Minibinder swaps against a Pyramidobacter SUI1 domain-containing protein

Target, a SUI1 domain-containing protein from Pyramidobacter: MGLSREPARLSAKEPSRADAEPARDHALETAPLRLFLERKGRSGKNVTRLAGLPSGERSSRLVKELKQNLGCGAAIEEEDVFFQGDQRARLSKLLKDLGARNVKIV

Starting binder, 63 residues: RLRLVFEPGDNAEELFDLFYPFLEEYEQVGPGLIEELRRAMQEDPEAGARRMEEVIARARAAA

The two are predicted to dock like this:
Amino acid sequence: MGLSREPARLSAKEPSRADAEPARDHALETAPLRLFLERKGRSGKNVTRLAGLPSGERSSRLVKELKQNLGCGAAIEEEDVFFQGDQRARLSKLLKDLGARNVKIV
Amino acid sequence: RLRLVFEPGDNAEELFDLFYPFLEEYEQVGPGLIEELRRAMQEDPEAGARRMEEVIARARAAA
Repeated sequence: MGLSREPARLSAKEPSRADAEPARDHALETAPLRLFLERKGRSGKNVTRLAGLPSGERSSRLVKELKQNLGCGAAIEEEDVFFQGDQRARLSKLLKDLGARNVKIV
Repeated sequence: RLRLVFEPGDNAEELFDLFYPFLEEYEQVGPGLIEELRRAMQEDPEAGARRMEEVIARARAAA
């Protein structure tokens, strides 16, 4: 019966986050992705701009996958990706299916 | 720098159509040059894509 007092530090802080194992897609999951419809050129052709992709090789593979699913042309400038036509709805669905949680059509 | 995402088997006309509005933004890129780029894309899509990228980059630098 020697327990005369209990230290108030029984509640150990547990880093319960060490099990967020699929860190490979974490950058995509948190990326603030925005889809813009733009009109380009004097003819005003529709182009969809996807902004907010994280840097890295995974984004390059992601762009190829998106392009294949849409069946349309794509181009990259810095961190922006452009797709032919108005692809906002299809891109939003595809990105969410791939793990994105912060996708907005502007 | 704007870069075409090109893979073997891609439709060259669709790729050209994506960049056509970007070319059209610059008055110094006239219809003759644009038609030359269209043919280049059809004859050798990879080389044509690189030419289009260079034309756009040069036009932007001059703007």

The site on the target comprised a strand running through Ala74 to Glu77, neighbouring strands bearing Phe82 and Gln84, a helix presenting Lys64 and Lys67, and a basic stretch from Lys40 to Lys45. The binder met it mainly with its N-terminal loop and first helix. All structures were modelled, and every binding outcome was a prediction drawn from them, not a measurement.

1. Model output for glutamate in place of Arg3, isoleucine in place of Glu14 and lysine in place of Leu18: severely impaired binding. No reliable pose emerged. Binder Leu18 had rested on target Gly73, Ala74, Ala75, Phe83 and Gln84, a largely nonpolar patch where a charge probably fitted poorly, though the three swaps could not be separated.

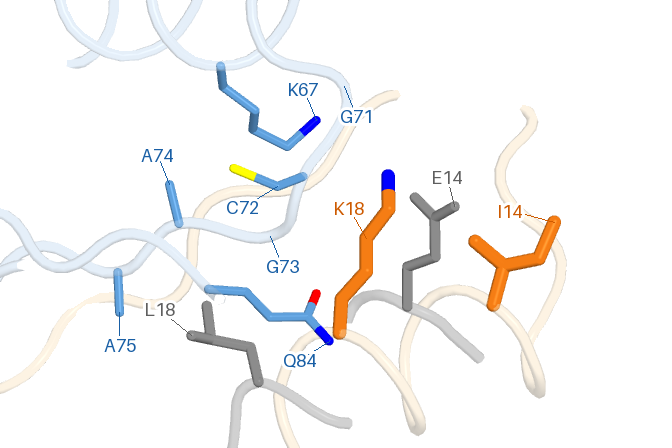
Lysine in place of Leu18 and isoleucine in place of Glu14 near target Gly73 to Ala75 and Gln84, with old side chains gray, new ones orange and target residues blue. These views use one predicted model apiece and draw its polar contacts as dashes; the text follows the consensus of the predictions, so the two can differ.

2. Threonine in place of Leu15 was predicted to make the binder more potent at binding the target, and this mutant became the running best. The leucine in the first helix had grazed target Gly73 and Ala74, and the smaller, more polar threonine grazed only Gly73. These faint contacts did not explain the gain.

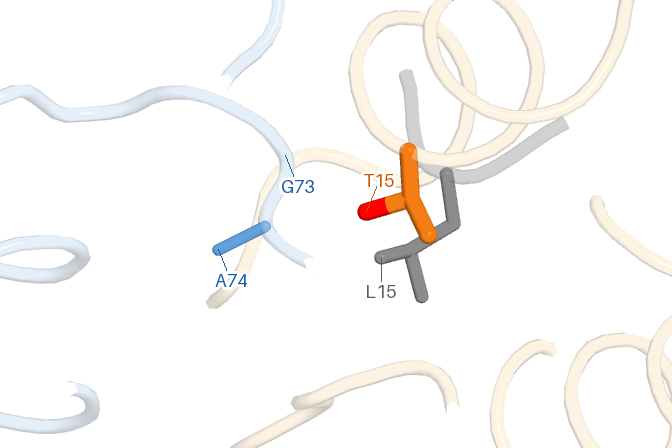
Threonine in place of Leu15, beside target Gly73 and Ala74.

3. One would have expected the mutant with alanine in place of Pro21, aspartate in place of Glu24 and arginine in place of Glu46 to bind about as tightly as the running best. Alanine loosened the proline's packing on target Lys40 and Lys45. Aspartate kept the hydrogen bonds to target Arg42 and Ser43 and added a salt bridge to Arg42, perhaps compensating. Binder position 46 stayed off the interface. None of the swaps was kept.

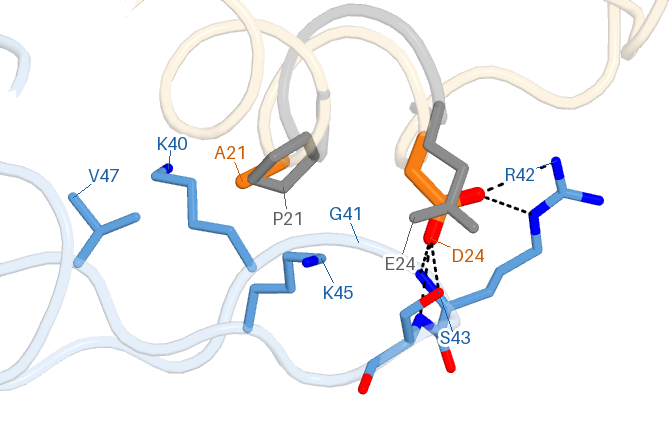
Aspartate in place of Glu24 and alanine in place of Pro21, by target Lys40 to Ser43, Lys45 and Val47.

4. Model output for tryptophan in place of Arg1 and glutamate in place of Asp17: impaired binding. The terminal tryptophan gained a backbone hydrogen bond to target Glu78, while position 17 remained marginal. Binder Leu2, however, came off target Ala75 and Phe82, a loss that may have outweighed the new bond.

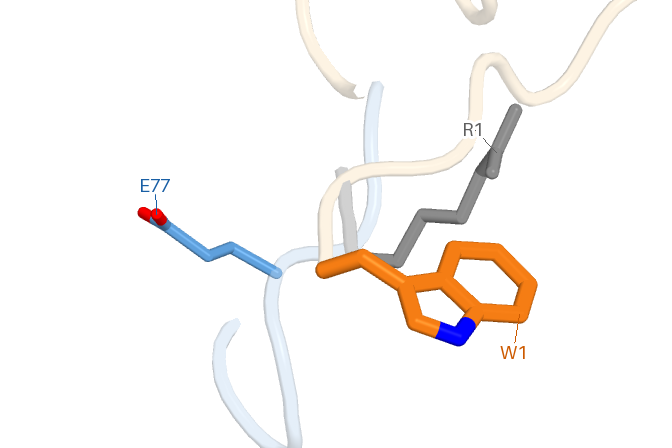
Tryptophan in place of Arg1, near target Glu77.

5. Methionine in place of Leu2, histidine in place of Phe22 and aspartate in place of Arg60 left the binder far less potent in the prediction, with no dependable pose. Binder Leu2 and Phe22 had both covered target Phe82, and binder Arg60 had paired with target Glu77. Altering that greasy cover while setting acid against acid plausibly undid the interface.

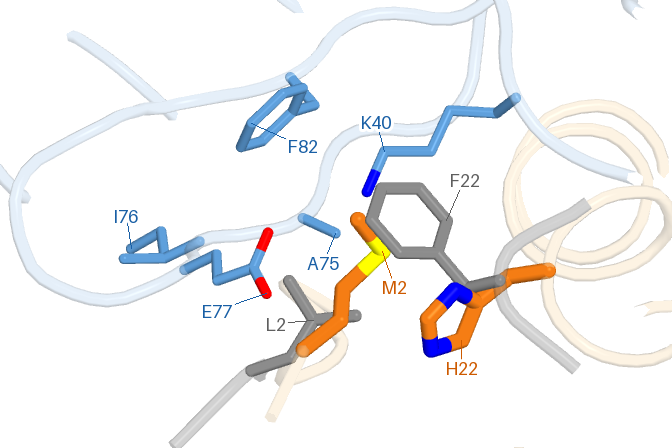
Methionine in place of Leu2 and histidine in place of Phe22, around target Lys40, Ala75, Glu77 and Phe82.

6. With tyrosine in place of Asp10, serine in place of Glu14 and glutamate in place of Phe22, the mutant was expected to bind more weakly than the running best. Serine made hydrogen bonds to target Gly73 and Gln84, but tyrosine gave up the salt bridge to target Lys67, and glutamate lost the ring's packing on target Lys40 and Phe82. Binder Leu2 and Leu18 also shed contacts, so the new bonds apparently could not cover the losses.

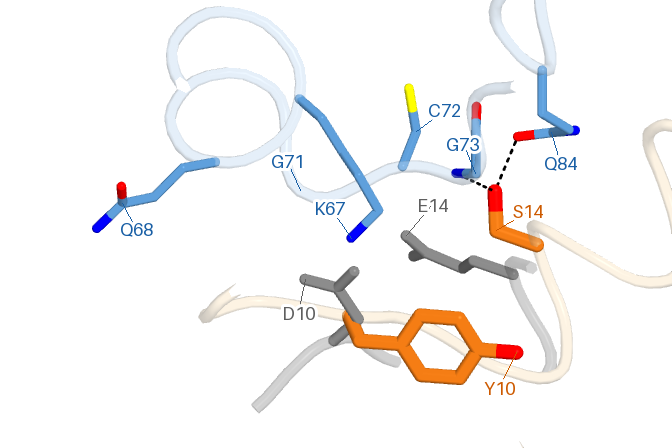
Serine in place of Glu14 and tyrosine in place of Asp10, near target Lys67, Gly73 and Gln84.

7. Model output for asparagine in place of Arg1, histidine in place of Glu14 and asparagine in place of Leu18: impaired binding. Binder positions 1 and 14 stayed peripheral. Asparagine at 18 still met target Gly73 and Gln84 but no longer Ala74, Ala75 or Phe83, making lost hydrophobic packing the likeliest cause.

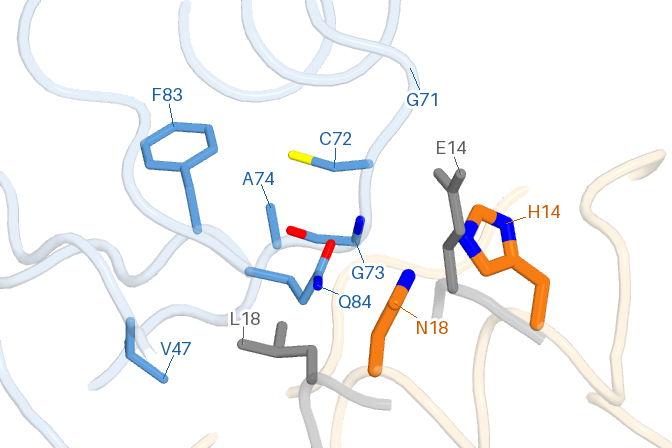
Asparagine in place of Leu18 and histidine in place of Glu14, by target Gly73, Ala74, Phe83 and Gln84.

8. Arginine in place of Val5, phenylalanine in place of Glu14 and methionine in place of Arg60 rendered the binder much less potent by prediction. The model found no trustworthy pose. Binder Val5 had nestled between the target's helix and strand, hydrogen bonding to the Ala74 backbone. A long cation probably suited that space beside target Lys64 and Lys67 badly, and methionine could not form the salt bridge to target Glu77.

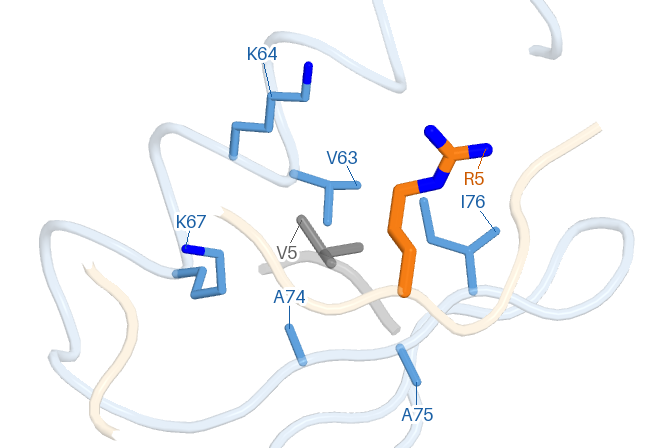
Arginine in place of Val5, laid onto the earlier design's pose, among target Val63, Lys64, Lys67 and Ala74 to Ile76.

9. One would have expected weaker binding from leucine in place of Glu14, asparagine in place of Phe22 and aspartate in place of Glu24. The binder shifted, bringing the leucine onto target Lys45 and Gln84, while positions 22 and 24 lost steady contact and binder Leu2 and Val5 left target Ala75. Aspartate had held its contacts in mutant 3, so suspicion fell on the missing ring or the new leucine.

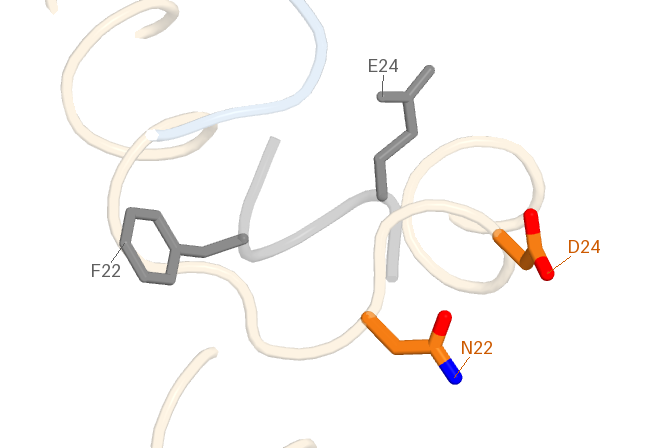
Aspartate in place of Glu24 and asparagine in place of Phe22, with the old binder laid onto the new pose and no target residue near enough to draw.

10. Model output for phenylalanine in place of Leu4 and tryptophan in place of Glu25: impaired binding. Phenylalanine settled on target Ala75 as binder Leu2 left it. Tryptophan still lay against target Lys40 but lacked the charge for glutamate's salt bridge, a plausible source of the decline.

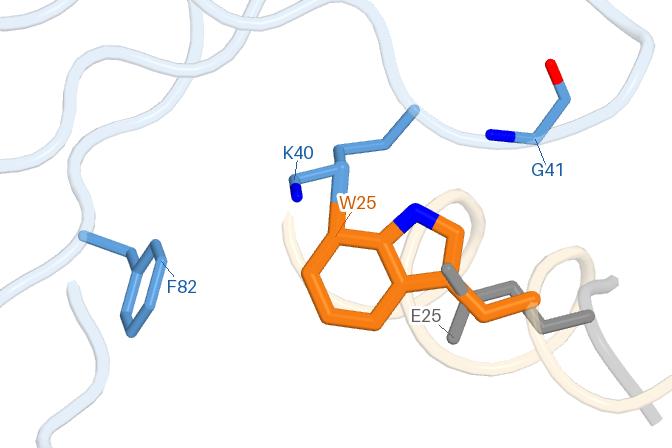
Tryptophan in place of Glu25, beside target Lys40, Gly41 and Phe82.

11. Phenylalanine in place of Leu4, aspartate in place of Glu24 and alanine in place of Met52 were predicted to render the binder more potent, and all were carried into the running best. Phenylalanine only brushed the target strand, and binder position 52 lay outside the interface. The shorter aspartate kept its hydrogen bonds to target Arg42 and Ser43 and added a backbone-to-backbone bond with Arg42. Binder Pro21 reached target Val47, and binder Glu27 reached Arg42. A snugger fit there may have helped, but no single swap could be credited.

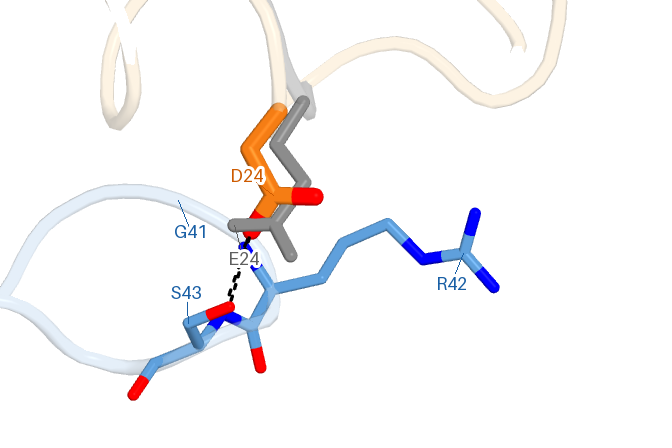
Aspartate in place of Glu24, against target Gly41, Arg42 and Ser43.

12. The mutant with tyrosine in place of Leu18 was expected to bind far more weakly than the running best. The ring left target Gly73 to Ala75 for Lys45 and Val47, and hydrogen bonded to the target's Asn46 backbone. The pose shifted, pulling binder Leu2 off target Glu77 and binder Pro21 off target Lys40. This lone swap suggested that tyrosine was too bulky or too polar for leucine's seat.

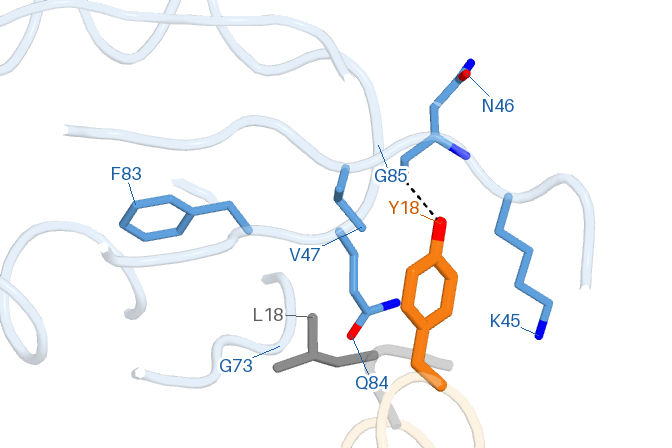
Tyrosine in place of Leu18, near target Lys45, Asn46, Val47 and Gln84.

13. Model output for leucine in place of Tyr20: impaired binding. The tyrosine, in the first helix, had lain against target Lys45, which leucine scarcely reached. An aromatic face probably made a better partner for the lysine's long side chain.

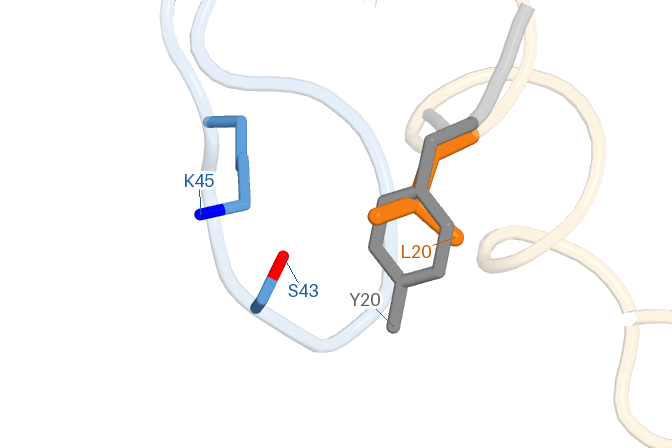
Leucine in place of Tyr20, by target Ser43 and Lys45.

14. Asparagine in place of Leu2, methionine in place of Pro21 and histidine in place of Glu27 made the binder much less potent in the model. Methionine kept the proline's partners and added target Gln84, but asparagine abandoned target Ala75 and Phe82, and histidine withdrew from target Arg42. Binder Phe4 and Phe22 moved onto Ala75, seemingly without making up for the leucine.

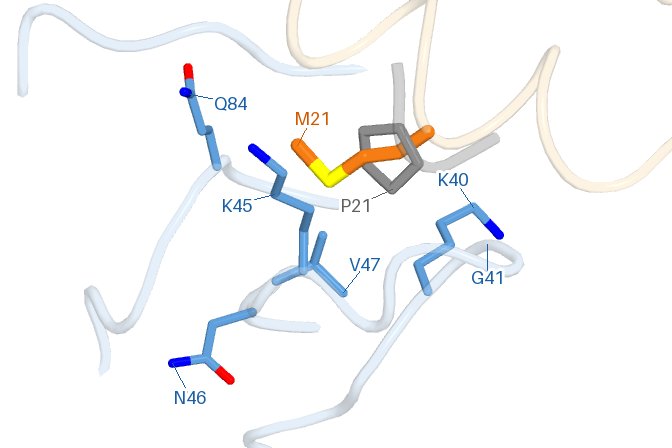
Methionine in place of Pro21, among target Lys40, Lys45, Val47 and Gln84.

15. One would have expected leucine in place of Arg3 and asparagine in place of Asp10 to give tighter binding, and both joined the running best. Leucine preserved the backbone hydrogen bond to target Ile76, while asparagine exchanged the salt bridge with target Lys67 for a hydrogen bond. These contacts offered no clear reason for the gain.

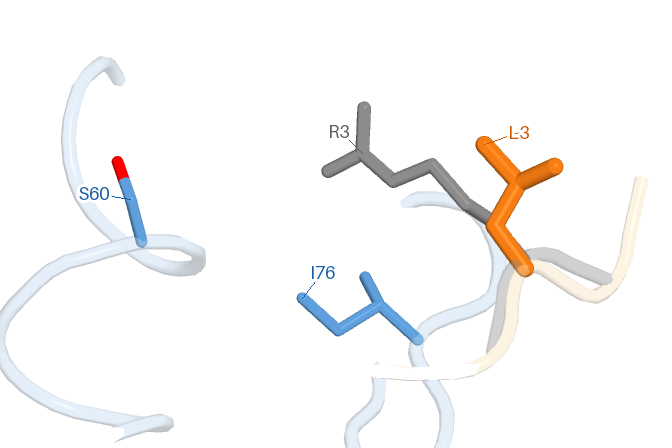
Leucine in place of Arg3, near target Ser60 and Ile76.

16. Model output for arginine in place of Leu3, alanine in place of Pro21 and proline in place of Gln28: impaired binding. The backbone bond to target Ile76 survived, but alanine lost target Lys40 and Val47. The new proline met target Arg42 as binder Glu27 left it, and binder Leu2 came off target Phe82. Thinner packing or the returning arginine could have been responsible.

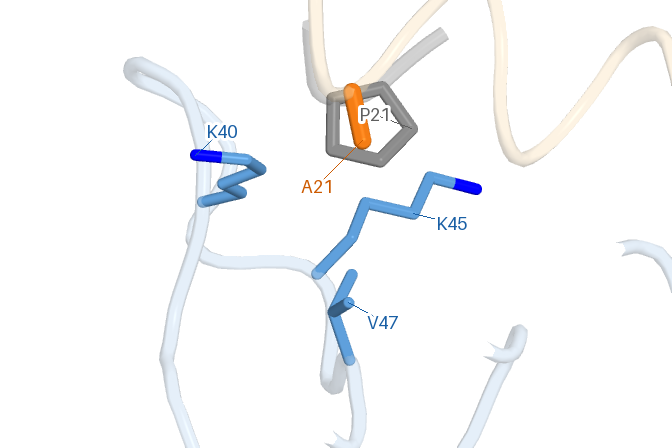
Arginine aside, alanine in place of Pro21 is drawn with target Lys40, Lys45 and Val47.

The overall best was mutant 15, predicted to bind far better than the start, with a confidently modelled interface. It carried Leu3, Phe4, Asn10, Thr15, Asp24 and Ala52.

Final binder: RLLFVFEPGNNAEETFDLFYPFLDEYEQVGPGLIEELRRAMQEDPEAGARRAEEVIARARAAA

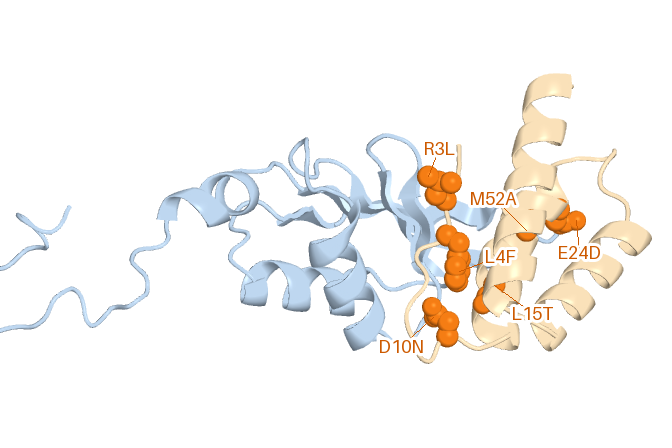
The whole final complex, with the target pale blue, the binder pale orange and side chains differing from the start as orange spheres.

The predictions favored a binder that paired its backbone, at positions 3 and 5, with target Ile76 and Ala74, and covered the surface around target Ala75 and Phe82 with hydrophobic side chains: Leu2, Val5, Leu18 and Phe22. Against the target's basic stretch, they favored the binder's aromatic Tyr20 on Lys45, Pro21 across Lys40 and Val47, and acids at 24, 25 and 27 facing Lys40, Arg42 and Ser43. Binder Arg60 supplied a countercharge for target Glu77, and a neutral hydrogen bond from binder Asn10 sufficed at target Lys67. The clearest things to avoid, each shown by a lone swap, were tyrosine at 18 and leucine at 20. Polar or charged replacements at 2, 5, 18 and 22, and loss of the salt bridges at 25 and 60, also accompanied weaker predicted binding, though always alongside other swaps.